Scientist: A tryptophan stands out on one helix of this target, a peptidase from metagenomes. How does the starting 90-residue minibinder meet it?

Target sequence: MRGIAIKQLTECVPGGSEDYRAGYILKFNYDVDAVEQLKKLVPHTHREWHPDAHFWWVSEEYENVLTKMFGNFEALTKWQGKLL

Starting binder: SERRLFERALRALEKVSTFEELRREFRKIARDAGISAKQFVFHFIMAIFAYASEEELRLLEKYADMIDDEVFEEVRRLFRKIVKRILAAQ

Modelled complex:
């Protein structure tokens, strides 16, 4: 289930890209390894960095990457399901 | 304000007996705040995770996989405790 969750999101909300594709707006404390891993695992066409507001957007197609990278993401989506 | 949102969440947690009732109350809170229920629920859960202890996080993980009717009272108590902590930190 969890095992290796060494990174944590500080914010995660559903949100669209600039071209209205569904995904997630994410924040996490600065971590070069997390940024490099995100860029490696998510194609550039499915992610956005927003420097003014300091968040990433990641396409919903890459939820599996978010689950692997962030220890709290899977639990968050399960709890969303229980409270919606 | 964020404080007002969590005060309303605490009141909801004190009066509901099922997840269905809690979902209904959260929809009311979101509507009154001018945000979607999805936006409110994500915000609520992220705050819960940010203020939960390590043991409380393990419980939240465990409860996420359990049958709703069997776990609601444990979840309600846990959420109340953490929301009070959130409010105390405001």
């Amino acid at each position: 289930m969890r095992g290796i969750a060494i990174k944590q999101l500080t914010e995660c909300v559903p949100g669209g890209s600039e071209d209205y594709r569904a995904g997630y707006i994410l924040k996490f404390n600065y971590d070069v390894d997390a940024v490099e891993q995100l860029k490696k695992l998510v194609p550039h066409t499915h992610r956005e960095w927003h420097p003014d507001a300091h968040f990433w957007w990641v396409s919903e197609e890459y939820e599996n990457v978010l689950t692997k990278m962030f220890g709290n993401f899977e639990a968050l989506t399960k709890w969303q399901g229980k409270l919606l | 304000s964020e404080r007002r949102l969590f005060e309303r969440a605490l009141r909801a947690l004190e009066k509901v007996s099922t997840f269905e009732e809690l979902r209904r109350e959260f929809r009311k809170i979101a509507r009154d705040a001018g945000i979607s229920a999805k936006q409110f629920v994500f915000h609520f859960i992220m705050a819960i995770f940010a203020y939960a202890s390590e043991e409380e996080l393990r419980l939240l993980e465990k409860y996420a996989d359990m049958i709703d009717d069997e776990v609601f009272e444990e979840v309600r108590r846990l959420f109340r405790k953490i929301v009070k902590r959130i409010l105390a930190a405001q």

Colleague: It surrounds the target's Trp79 and nearby Leu83 with mostly hydrophobic side chains. All structures here are computed, and each outcome compares modelled interfaces, with nothing measured. Mutations are in the binder, and the residues they touch are the target's. Each trial is judged against the parent, the best design so far.

Scientist: Phe49, in helix 3, touches Asn72, Ala75, Leu76 and Trp79. Ala64, in helix 4, touches Lys78 and Trp79. What's the verdict on phenylalanine 49 to glycine with alanine 64 to arginine?

Colleague: Very unfavourable, with much weaker predicted binding. No reliable complex emerges. Glycine removes a large contact surface and may loosen the helix, but arginine could share the blame.

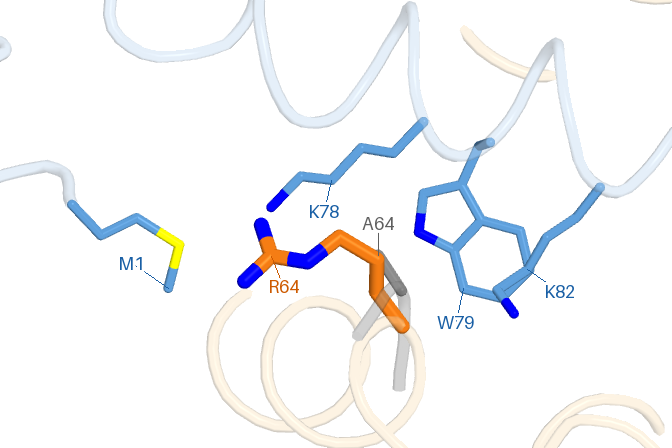
Alanine 64 to arginine, overlaid on the parent's pose near Lys78 and Trp79, with the old side chain gray, the new orange and target residues blue. Only one of the repeated predictions is pictured each time, with dashes for its possible hydrogen bonds; only those that persist from model to model count as bonds in the text.

Scientist: Phe19, in helix 2, contacts Trp79, Lys82 and Leu83, and Val75, in helix 5, meets Trp79. Can phenylalanine 19 to tryptophan with valine 75 to phenylalanine be regarded as beneficial?

Colleague: No, the pair is predicted to be inconsequential. Both larger residues keep the same partners, so the extra bulk seems tolerated without adding much.

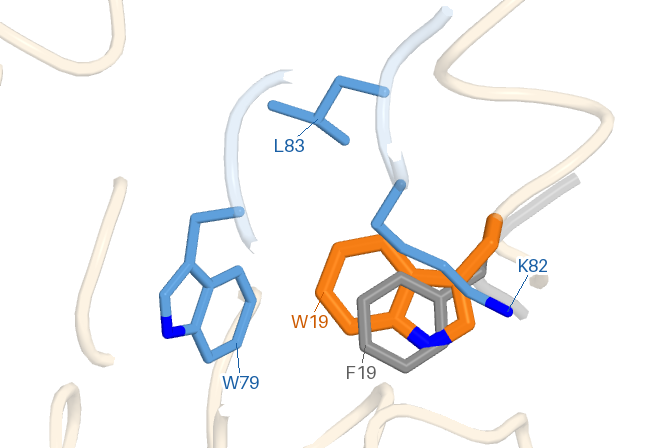
Phenylalanine 19 to tryptophan, beside Trp79, Lys82 and Leu83.

Scientist: Phe42, in helix 3, spans Cys12, Val13, Pro14, Tyr24, Leu76 and Gln80. Leu60, in helix 4, lies against Trp79 and hydrogen-bonds to it through the backbone. If I introduce phenylalanine 42 to isoleucine and leucine 60 to isoleucine, does binding go down?

Colleague: No, predicted binding holds steady. Ile42 retains only Val13 and Gln80, while Ile60 keeps both interactions. A smaller hydrophobic residue at 42 apparently suffices.

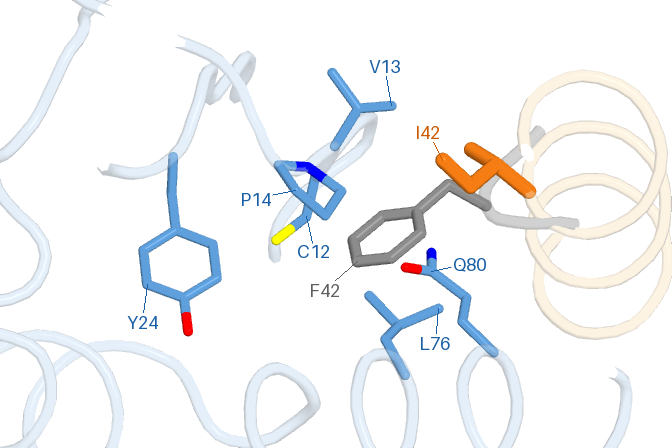
Phenylalanine 42 to isoleucine, with Val13, Pro14, Leu76 and Gln80.

Scientist: Phe49 and Ala64 still flank the target's Trp79. What's the verdict on phenylalanine 49 to leucine with alanine 64 to lysine?

Colleague: Favourable: predicted binding improves, and this becomes the parent. Leu49 touches only Ala75, and Lys64 lies along Lys78 and Trp79. Its long carbon chain may cover them better, but with fewer contacts at 49 and like charges close together, the gain is hard to explain.

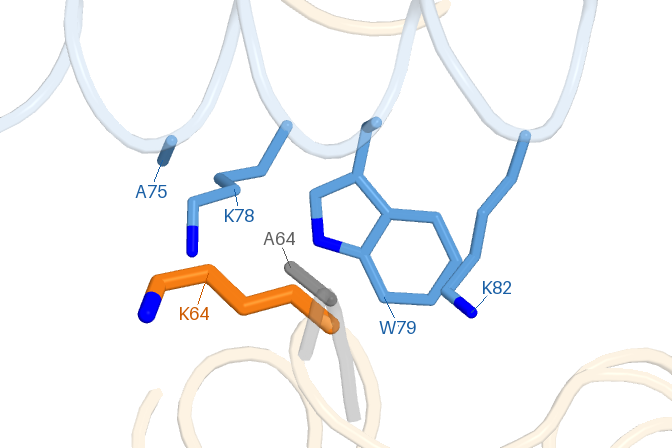
Alanine 64 to lysine, near Ala75, Lys78 and Trp79.

Scientist: Arg23, in helix 2, hydrogen-bonds to the backbone of Lys82 and touches Leu83 and Leu84. Leu60 rests on Trp79. Can arginine 23 to leucine with leucine 60 to phenylalanine be regarded as beneficial?

Colleague: No, the prediction is strongly detrimental, with no dependable placement of the binder. Leucine cannot make that side-chain hydrogen bond, and phenylalanine might crowd Trp79. This trial cannot separate the two.

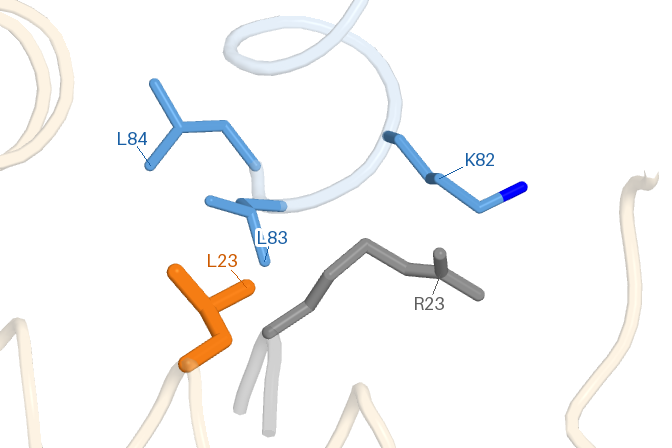
Arginine 23 to leucine, by Lys82, Leu83 and Leu84.

Scientist: Lys38, in helix 3, touches Pro14 and Leu84, and Leu49 touches Ala75. If I introduce lysine 38 to arginine and leucine 49 to tyrosine, does binding go down?

Colleague: Yes, predicted binding drops. Yet Arg38 forms a salt bridge with Glu11, and Tyr49 hydrogen-bonds to Trp79. Perhaps burying polar groups costs more than these bonds return, or it matters that the binder's Phe42 slips off Cys12 and Pro14.

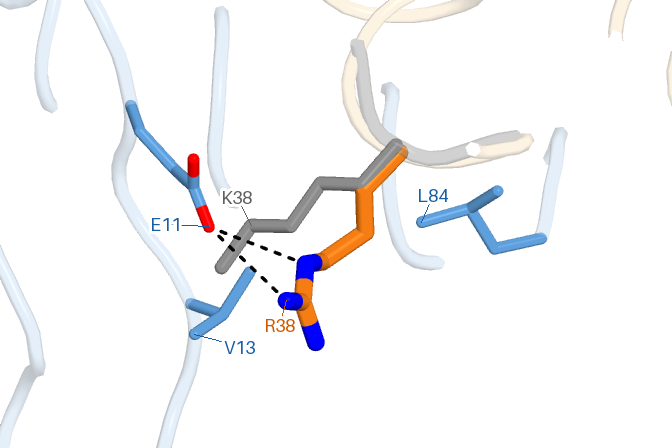
Lysine 38 to arginine, with the parent overlaid on the new pose near Glu11, Val13 and Leu84.

Scientist: Phe44, in helix 3, touches Leu83, and the binder's Phe79, in helix 5, touches Trp79 and Leu83. What's the verdict on phenylalanine 44 to methionine with phenylalanine 79 to leucine?

Colleague: Unfavourable, with weaker predicted binding. Neither replacement keeps a stable contact with the target. The rings probably help wall in those two hydrophobic residues.

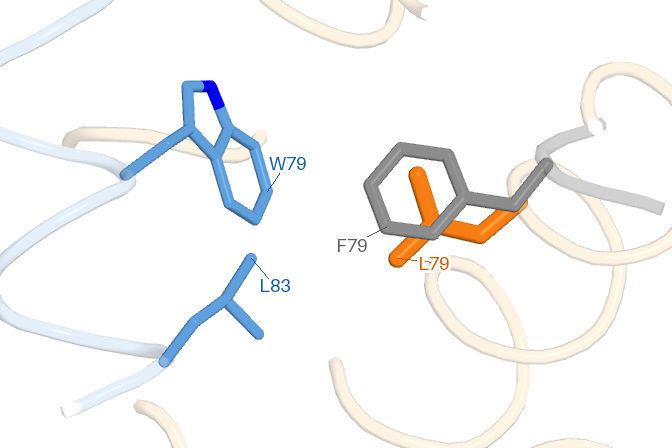
Phenylalanine 79 to leucine in the binder, opposite the target's Trp79 and Leu83.

Scientist: Arg23 still bonds to the Lys82 backbone, and Lys38 meets Pro14 and Leu84. Can arginine 23 to glutamate with lysine 38 to tyrosine be regarded as beneficial?

Colleague: No, they are inconsequential in the model. Glu23 loses the hydrogen bond but still touches Leu83 and Leu84, and Tyr38 adds Val13. Either the bond matters little or the added packing offsets it.

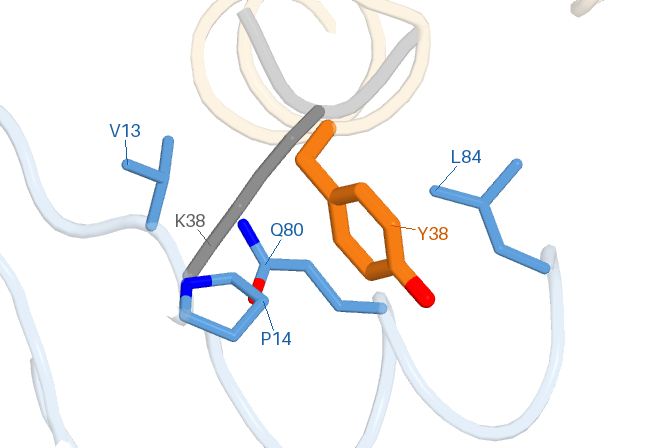
Lysine 38 to tyrosine, with the parent overlaid on the new pose near Val13, Pro14 and Leu84.

Scientist: Met46, in helix 3, touches Glu11 and Cys12, while Leu49 reaches only Ala75. If I introduce methionine 46 to lysine and leucine 49 to phenylalanine, does binding go down?

Colleague: No, predicted binding goes up, and both mutations enter the parent. Lys46 forms a salt bridge with Glu11, and the restored Phe49 covers Ala75, Leu76 and Trp79. Charge pairing and fuller packing could both contribute. The binder's Lys64 also gains Glu74 and Ala75.

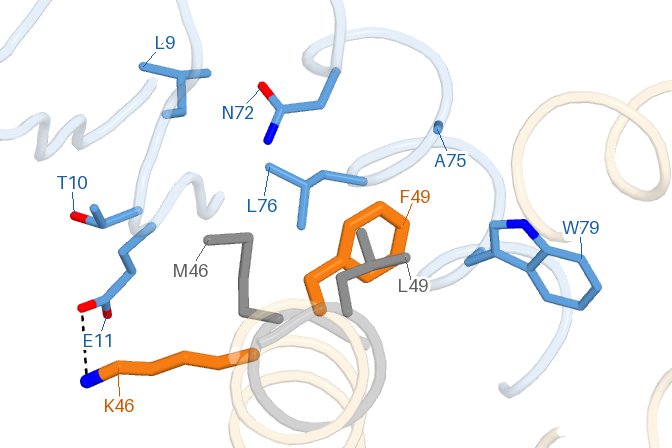
Methionine 46 to lysine and leucine 49 to phenylalanine, with Glu11, Ala75, Leu76 and Trp79.

Scientist: Ile45, in helix 3, touches Trp79, Gln80 and Leu83. Asp65, in helix 4, makes a salt bridge with Lys78. What's the verdict on isoleucine 45 to valine with aspartate 65 to asparagine?

Colleague: Neutral. Predicted binding is essentially unchanged, although Val45 loses Leu83 and Asn65 only grazes Lys78. That salt bridge seems dispensable, perhaps because water competes for it.

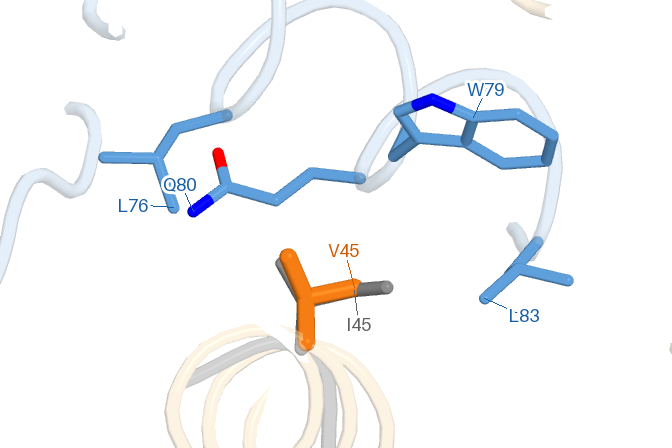
Isoleucine 45 to valine, near Trp79, Gln80 and Leu83.

Scientist: Phe42 now touches Val13, Pro14 and Gln80. Lys64 runs along Glu74, Ala75, Lys78 and Trp79, with a backbone hydrogen bond to Lys82. Can phenylalanine 42 to serine with lysine 64 to alanine be regarded as beneficial?

Colleague: No, they are predicted to be highly detrimental. Ser42 hardly reaches the target, and Ala64 keeps only Lys78 and Trp79. Shrinking both probably leaves two patches poorly covered.

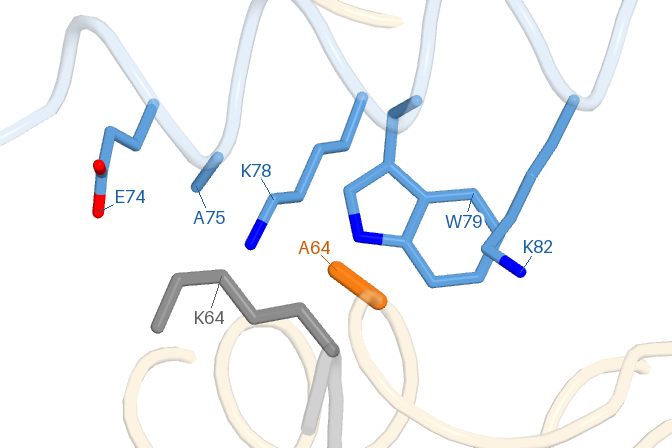
Lysine 64 to alanine, facing Glu74, Ala75, Lys78 and Trp79.

Scientist: Val41, in helix 3, touches Gln80, Leu83 and Leu84, and Lys64 spans Glu74 to Trp79. If I introduce valine 41 to isoleucine and lysine 64 to aspartate, does binding go down?

Colleague: Yes, it drops in the prediction. Ile41 loses Gln80, and Asp64 loses Glu74, Ala75 and the bond to Lys82. A short, acidic side chain may suit the approach to Glu74 poorly, though isoleucine could also disturb packing.

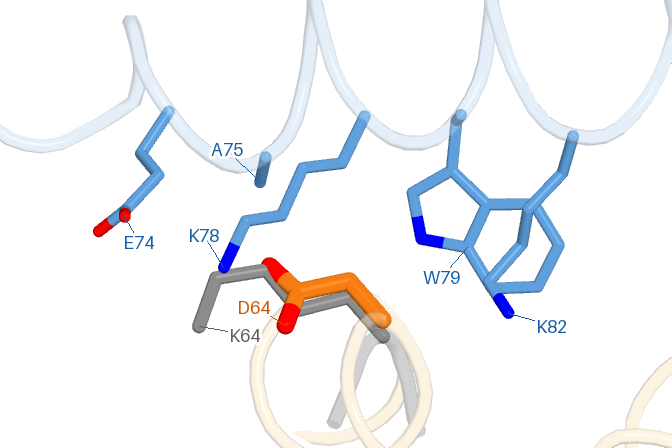
Lysine 64 to aspartate, near Glu74, Lys78 and Lys82.

Scientist: Arg23 and Lys64 both hydrogen-bond to the target's Lys82. What's the verdict on arginine 23 to serine with lysine 64 to phenylalanine?

Colleague: Very unfavourable for predicted binding, with no trustworthy docked structure. Serine may be too short to reach Leu83, and a rigid ring may not fit where lysine lies. Either could be responsible.

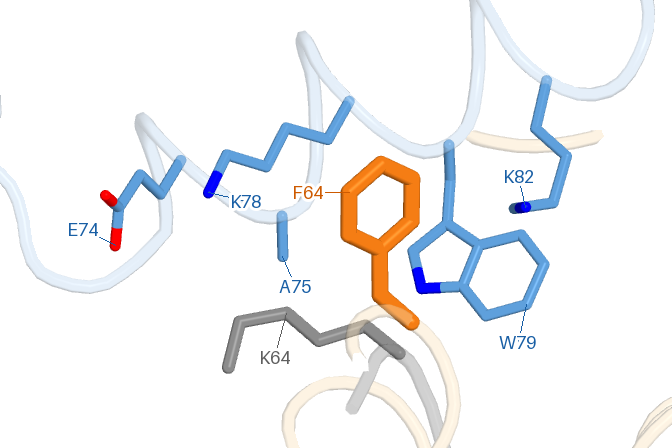
Lysine 64 to phenylalanine, with Glu74, Lys78, Trp79 and Lys82.

Scientist: Arg23 touches Lys82, Leu83 and Leu84, while Leu60 packs against Trp79 and again bonds to it. Can arginine 23 to leucine with leucine 60 to methionine be regarded as beneficial?

Colleague: No, the predicted effect is negligible. Leu23 keeps only Leu83, and flexible Met60 preserves both interactions. Since Leu23 is tolerated here, Phe60 is the likelier cause of the earlier collapse, although the parent has changed since.

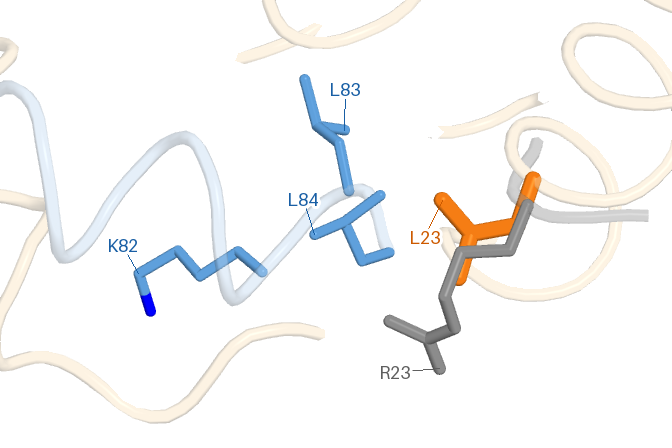
Arginine 23 to leucine, alongside Lys82, Leu83 and Leu84.

Scientist: Leu22, in helix 2, just brushes Leu83, and Arg23 has the same partners. If I introduce leucine 22 to phenylalanine and arginine 23 to lysine, does binding go down?

Colleague: No, it is expected to hold steady. Both new residues touch Leu83, while the binder's Phe79 loses it. Packing seems merely redistributed.

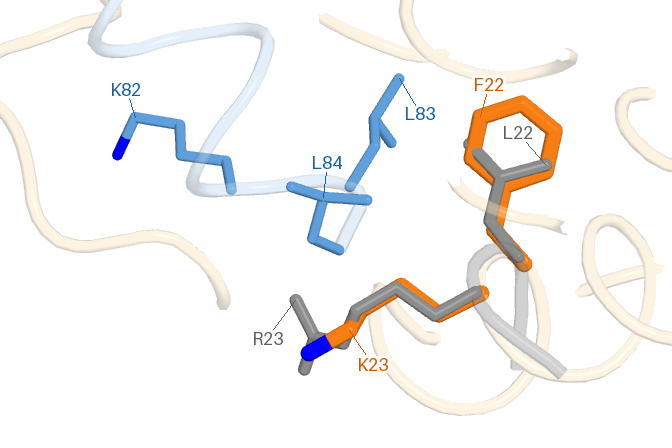
Leucine 22 to phenylalanine and arginine 23 to lysine, near Lys82, Leu83 and Leu84.

Scientist: Arg23 sits by Lys82, Leu83 and Leu84, and Phe42 by Val13, Pro14 and Gln80. What's the verdict on arginine 23 to isoleucine with phenylalanine 42 to tyrosine?

Colleague: Favourable: modelled binding improves, making this the parent. Ile23 touches Leu83, Tyr42 keeps the same partners, and the binder's Arg27 gains a hydrogen bond to the backbone of Leu84. That bond may help, but it also appeared in the weaker Met44 and Leu79 variant, so the cause is uncertain.

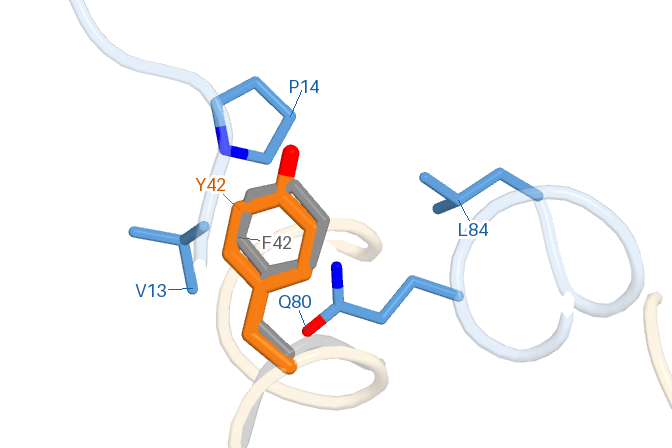
Phenylalanine 42 to tyrosine, against Val13, Pro14 and Gln80.

Scientist: Glu61, in helix 4, skims Gly71 and Ala75, and the binder's Phe79 touches Trp79. Can glutamate 61 to aspartate with phenylalanine 79 to tryptophan be regarded as beneficial?

Colleague: No, they are severely detrimental in the prediction, which finds no convincing arrangement. The larger ring may overfill the space, though aspartate, which favours helices less, could contribute.

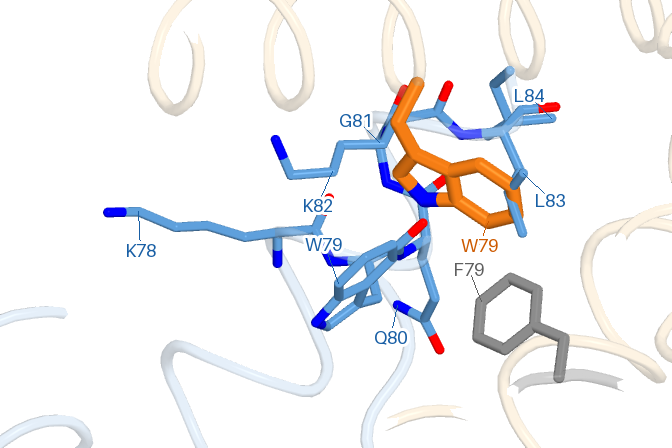
Phenylalanine 79 to tryptophan in the binder, overlaid on the parent's pose by the target's Trp79 and Leu83.

Scientist: Which design comes out best overall?

Colleague: The one carrying Ile23, Tyr42, Lys46 and Lys64, with Phe49 restored. Its interface is confidently modelled, and its predicted binding is far better than the starting design's.

Final binder: SERRLFERALRALEKVSTFEELIREFRKIARDAGISAKQFVYHFIKAIFAYASEEELRLLEKYKDMIDDEVFEEVRRLFRKIVKRILAAQ

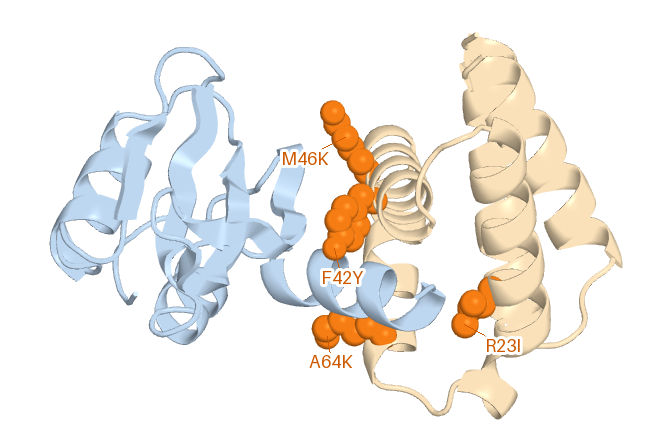
The final complex, with the target pale blue, the binder pale orange and side chains that differ from the start as orange spheres.

Scientist: So what does this target want from a binder?

Colleague: The predictions favour a hydrophobic enclosure for its Trp79 and Leu83, built from binder positions including 19, 26, 41, 45 and 60, with phenylalanine at 44, 49 and 79. They favour a sizeable residue at 42, tyrosine in the best design, against Val13, Pro14 and Gln80. Lysine suits 46, opposite Glu11, and 64, along the target's helix. Position 23 accepts varied side chains that reach Leu83.

The predictions argue against tiny residues at 42 or 49, larger rings at 60 or 79, and replacing Lys64, though every such mutation came paired with another. Extra polar bonds are no guarantee of better predicted binding.